Designing a nanobody against a Rotaria STI1 domain-containing protein

The target is an STI1 domain-containing protein from Rotaria, possibly just one domain of it.

Target sequence: MEGYQQCTIGSSDDSEEVRKRALADPEIQQILGDPSMCLILDQMQNEPLAICEHLRNPVIAQKIQKLMNAGIIAIHLI

Its site is mostly helical, mixing greasy side chains such as L23, L32, L39 and L41 with charged E16, R19 and D42, alongside a short strand from I9 to S11. The binder is a nanobody, numbered sequentially along its chain.

Starting sequence: EVQLVESGGGLVQAGGSLGLSCSASGLTSSYVTWGWYRQAPGKQREFVARISWAGIIKYADTVKGRFTISRDNAKNTVYLQMNSLKPEDTAVYYCSSRELFRPEYWGQGTLVTVSS

Modelled complex:
């Protein structure tokens, strides 16, 4: 119970053109094509309580940060 | 806005096969997770199969080994091949799609009736 936080994840507020360009980036494609990352992202979309748990893994957090910097996703603490 | 249309439903005898398809319009990328669900009268909608953009497939235990999900990204279409059908597979089958971190959309459903 201690350290429990709620997070939400969704699309970035950036334009469709920014998102389209980001999804064509080879580095982004490599992250999204990784089956482990695909499973993690799918869980984060469907189970909001899982979001903060995955972000505690620094390897996963680094990849998520790259998706945020590219304008694909946004994460918000509640 | 994404719109989904299922097709391929119908009446089939137990032991038979039936293929379903679902085409989507309005998708903006190939990073799509597709799902099949079903709902029998008086029951809650239940998961049948899912395929993610990386090709990861999951099945409900009740259909594993009999049903096969596949997709054609060029056609924005997902398929469900149903073999060895049983009367308990009778339901309205729904497809769903969800682009990465966008809303999930659902089709209208297609009725599958399996007679004994």

All structures and binding effects here are inferred by computation, not observed. Each design is compared with the working design, the best so far. Mutations are always in the binder, and the partners they contact are in the target.

Is binding tighter, looser or the same with R98N? Looser, by prediction. In CDR3, R98 lies against the target's Q45 and hydrogen-bonds to N46. With asparagine, the nanobody has no reliable pose, perhaps because the shorter side chain cannot reach these amides.

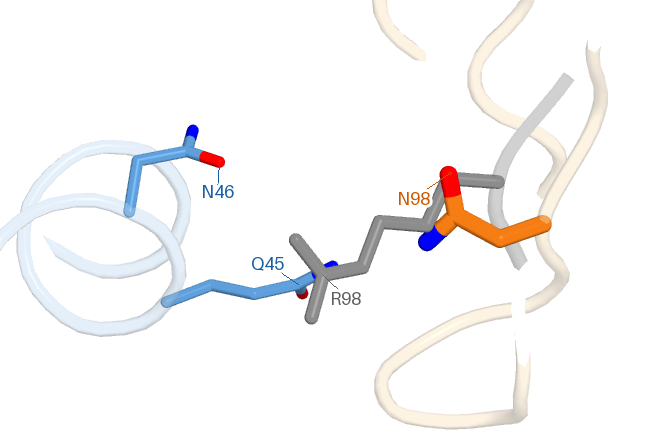
R98N near target Q45 and N46, with the old side chain gray, the new one orange and target residues blue. Here and below, any dashes link polar atoms that lie close in one sampled model; only those that persist from model to model count as bonds in the text.

Would ordering R98A give me a better binder? No, a worse one is expected. Alanine keeps no stable contact with the target, suggesting that arginine's reach and hydrogen bonding are useful here. R98 stays.

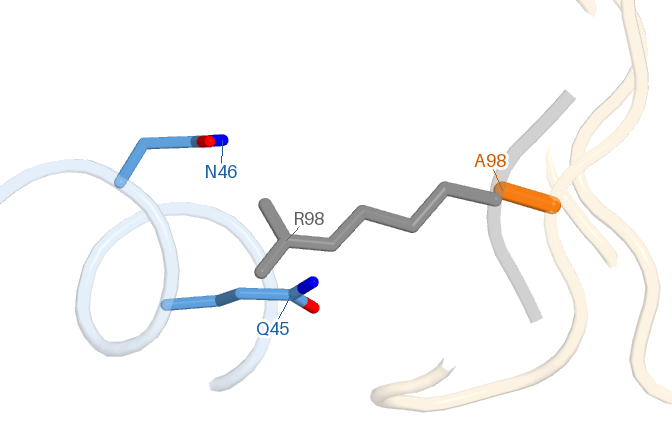
R98A beside target Q45 and N46.

Which way does binding move with R50S/L100Q? Sharply downward in the prediction. R50 in CDR2 only grazes D42, while L100 in CDR3 rests on L32 and hydrogen-bonds to R19 through its backbone. The variant's placement is uncertain. Polar glutamine may suit that greasy spot poorly, but either mutation could be responsible.

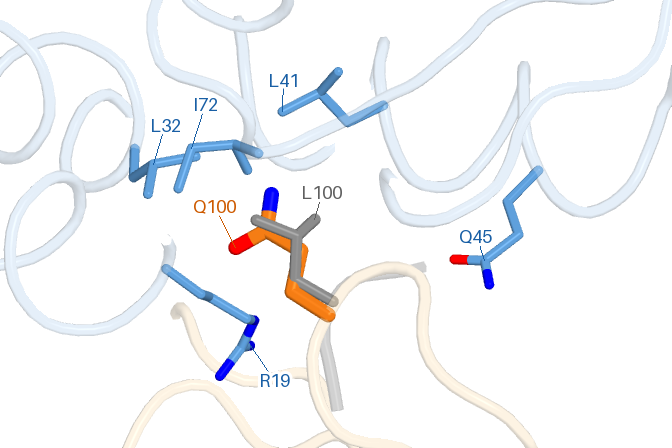
L100Q among target R19, L32, L41, Q45 and I72.

What is the effect of I56V? Neutral, as modelled. I56 in CDR2 covers P35, C38 and L39, whereas the smaller valine reaches only P35. The lost contacts seem to matter little, but nothing is gained, so isoleucine remains.

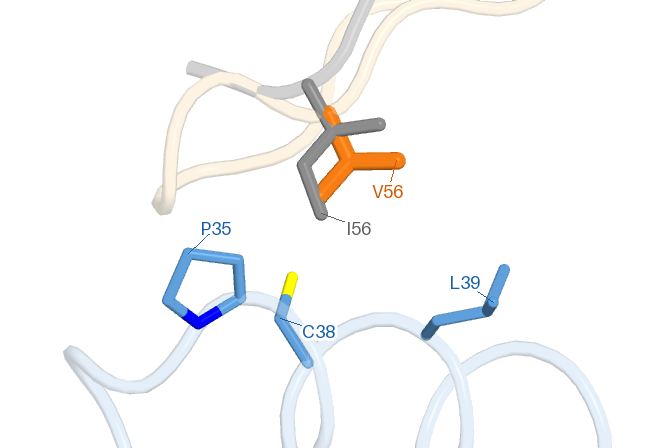
I56V with target P35, C38 and L39.

What is the verdict on F101V/R102K? Tighter predicted binding. In CDR3, valine keeps phenylalanine's contacts with I9, G10, Q45 and I73, gives up L41 and now leans on S11, with backbone hydrogen bonds to S11 and Q45 still present. Lysine, like arginine, forms a salt bridge with E16 while lying against the like-charged R19.

Valine's liking for extended backbones may help beside the target's strand, though neither mutation is tested alone. Both enter the working design.

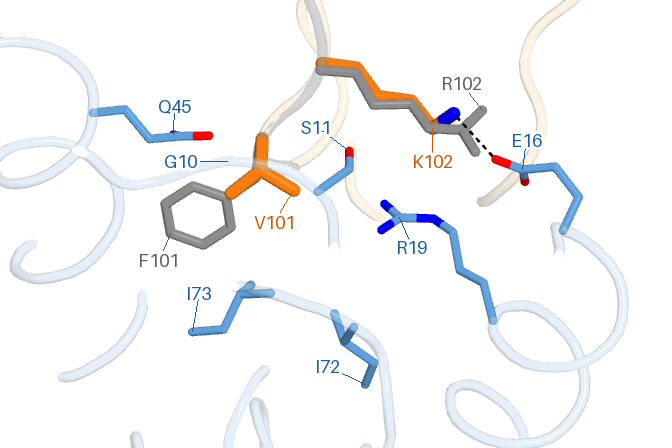
F101V/R102K near target G10, S11, E16, R19, Q45 and I73.

Would L100A/K102N be a better binder to order? No, it is predicted to be much worse. L100 now touches L32, L41 and I73, and K102 pairs with E16. The variant has no dependable pose, plausibly because it sheds both greasy bulk and a positive charge.

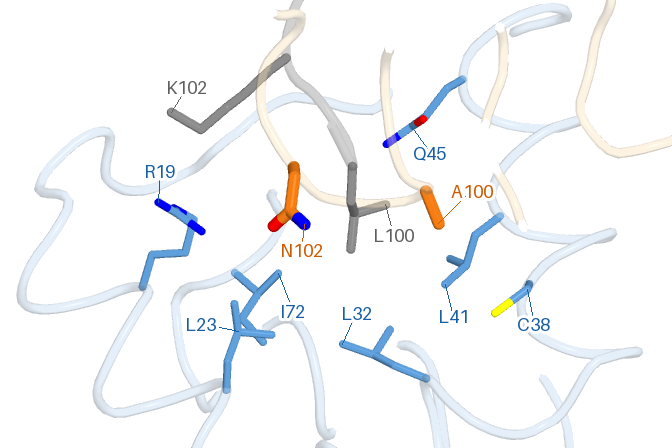
L100A/K102N with target R19, L32 and L41.

In which direction does E99F/L100T take binding? Steeply downward, by computation. E99 in CDR3 merely brushes Q45, while L100 sits among nonpolar side chains. No convincing pose emerges. Threonine may be too short and polar to replace leucine, or the new ring at 99 may disturb the loop.

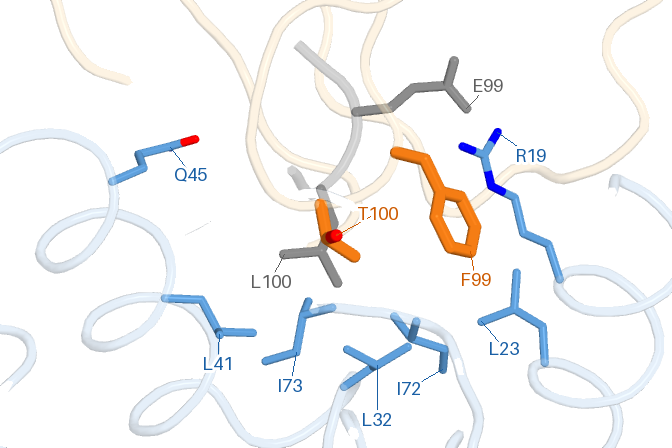
E99F/L100T near target R19, L32, L41, Q45 and I73.

What does Y31V/R98L do to binding? The predicted effect is strongly negative. Y31 in CDR1 lies on L23 and L32, and leucine cannot reproduce R98's hydrogen bond to N46. The pose becomes uncertain. This fits the earlier losses at 98, though valine's share is unknown.

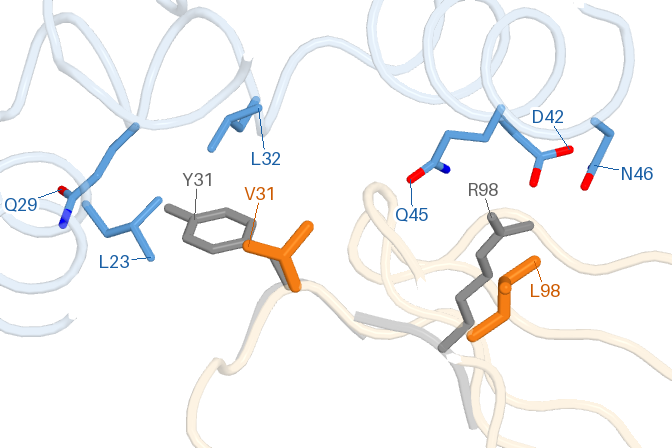
Y31V/R98L laid onto the earlier design's pose, near target L23, L32, Q45 and N46.

Tighter, looser or unchanged with A54M? Much looser, as modelled. A54 in CDR2 touches C38, and methionine adds G33 and P35, yet the binder's V101 loses its backbone hydrogen bond to S11. The larger side chain may nudge the whole nanobody out of position, so alanine stays.

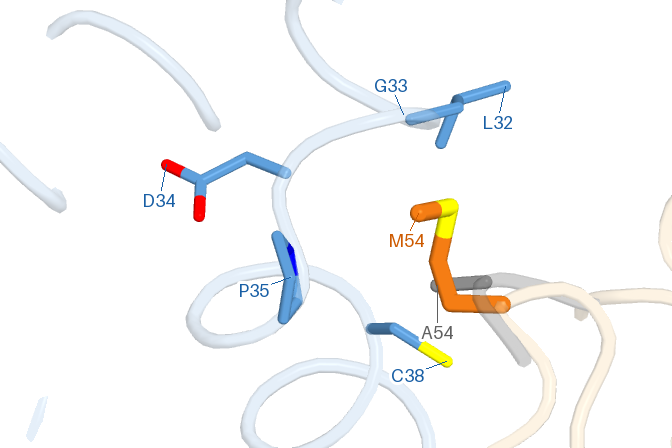
A54M beside target G33, P35 and C38.

Would ordering S52Y improve on what I have? Yes, a far better binder is predicted. S52 in CDR2 hardly reaches C38, whereas tyrosine lies against C38, L39 and D42. Its ring probably covers helix surface that serine leaves bare. Y52 joins the working design.

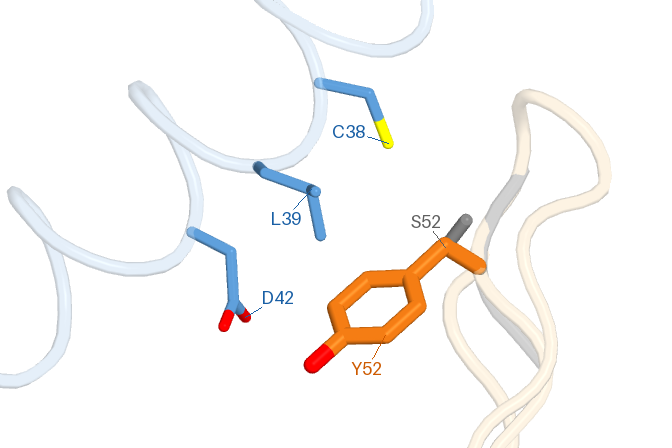
S52Y against target C38, L39 and D42.

Where does binding go with E99Q/L100Y? Far downward, in the prediction. E99 has only a glancing contact with Q45, while L100 nestles against L32 and L41. The variant cannot be placed with confidence. Tyrosine's bulk and hydroxyl may fit poorly there, although glutamine could contribute.

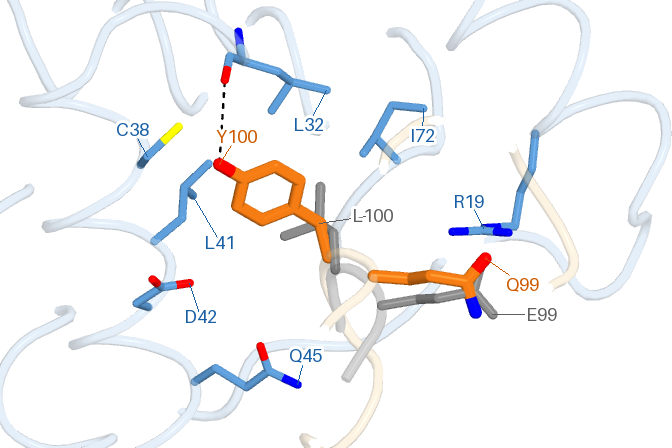
E99Q/L100Y among target R19, L32, L41 and Q45.

And the effect of W53Y/L100F? Negative, by computation. In CDR2, tyrosine retains W53's hydrogen bond to the L32 backbone and its contact with C38, but trades L41 for L32. Phenylalanine keeps leucine's contacts and adds I72 and I73, while the binder's V101 swaps packing against S11 for a backbone-to-backbone hydrogen bond. These contacts do not clearly explain the decline, and W53 and L100 both stay.

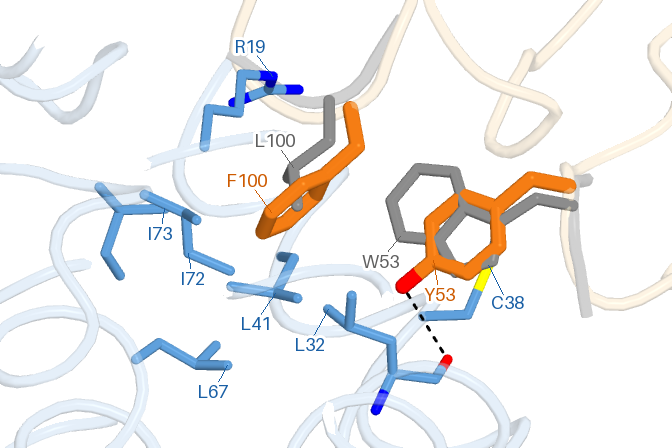
W53Y/L100F with target L32, C38, L41, I72 and I73.

Does S29D/E99A make binding tighter, looser or the same? About the same, as predicted. S29 in CDR1 just skims L23, while aspartate forms a salt bridge with R19 but also approaches the negative E16. Alanine at 99, like glutamate, scarcely meets the target. Elsewhere in the binder, Y31 gains Q29 and L100 loses L32. Gains and losses may cancel, and neither mutation is kept.

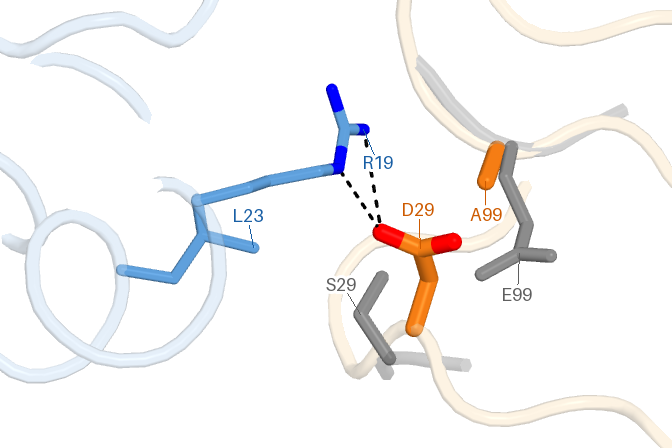
S29D/E99A near target R19 and L23.

Would I get a better binder by ordering L100E/V101D? No, a far worse one is expected. L100 contacts L32 and L41, and V101's partners include I9 and I73. No trustworthy pose remains, probably because burying acidic groups against these nonpolar side chains is costly.

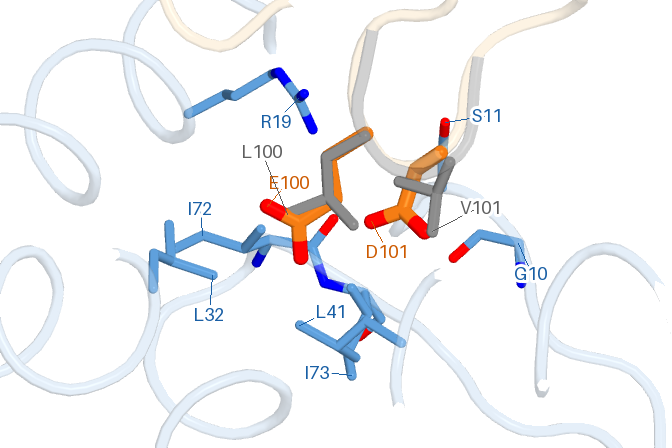
L100E/V101D laid onto the earlier design's pose, near target S11, L32, L41 and I73.

Which way does R98K/L100D shift binding? Strongly downward, as modelled, with no settled pose. Lysine keeps R98's charge but may not reproduce its hydrogen bond to N46, and aspartate puts a charge where leucine meets L32 and L41. The pairing leaves open whether lysine alone would serve.

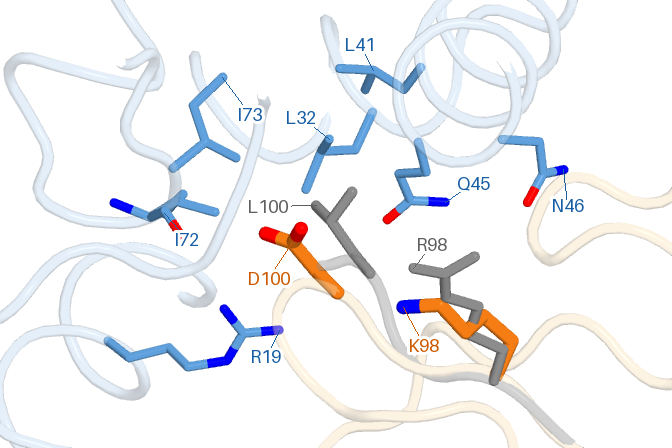
R98K/L100D laid onto the earlier design's pose, near target L32, L41, Q45 and N46.

What effect does S29D/Y31T have? A positive one, by prediction. D29 again bridges to R19 near E16, and now also rests on L23. Threonine keeps Y31's contact with L23, gives up L32 and hydrogen-bonds to R19. Elsewhere in the binder, Y52 gains a hydrogen bond to D42, W53 gains packing on L32 and A54 reaches G33, while L100 loses L32 and V101 stops packing on Q45.

The smaller threonine may let the loops settle differently. Since S29D gave no predicted gain alongside E99A, the benefit could come from T31 or from the pair. Both are kept.

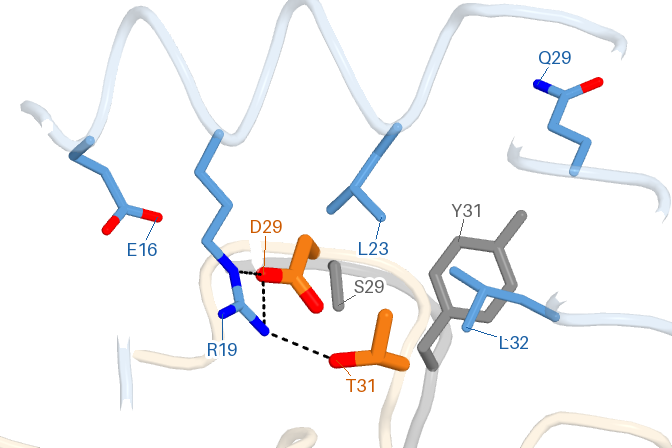
S29D/Y31T with target E16, R19, L23 and L32.

The best design overall is therefore S29D/Y31T/S52Y/F101V/R102K, predicted to bind far better than the start, with a confidently modelled interface.

Final sequence: EVQLVESGGGLVQAGGSLGLSCSASGLTDSTVTWGWYRQAPGKQREFVARIYWAGIIKYADTVKGRFTISRDNAKNTVYLQMNSLKPEDTAVYYCSSRELVKPEYWGQGTLVTVSS

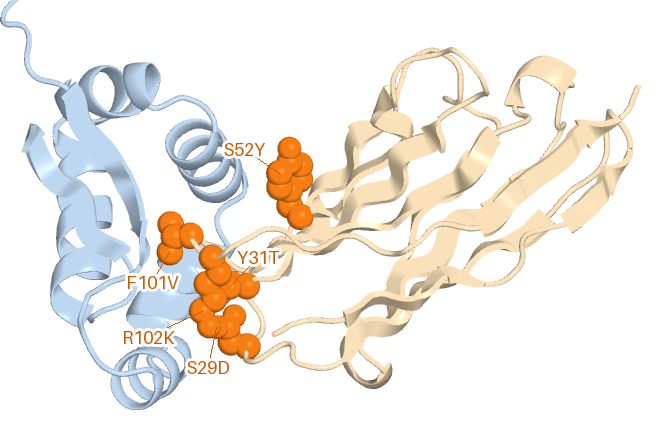
The final complex, with the target pale blue, the binder pale orange and side chains that differ from the start as orange spheres.

What does this target want from a binder? In CDR2, the predictions favor tyrosine at 52 over the target's C38, L39 and D42, the clearest single gain. They also favor a small residue at 54, while 56 accepts isoleucine or valine. W53 is best kept, though it is never changed alone.

In CDR3, they favor arginine at 98 to reach the target's Q45 and N46, leucine at 100 by L41 and I73, valine at 101 along the strand, and a positive side chain at 102 facing E16. In CDR1, they favor aspartate at 29 with threonine at 31, both engaging the target's R19.

The predictions argue against shortening R98, putting methionine at 54, or bringing acids into the greasy patch under 100 and 101. Every design that replaces L100 fares worse, though each also carries another mutation. Extra contacts are not enough in themselves, and seem to help only when the rest of the interface can accommodate them.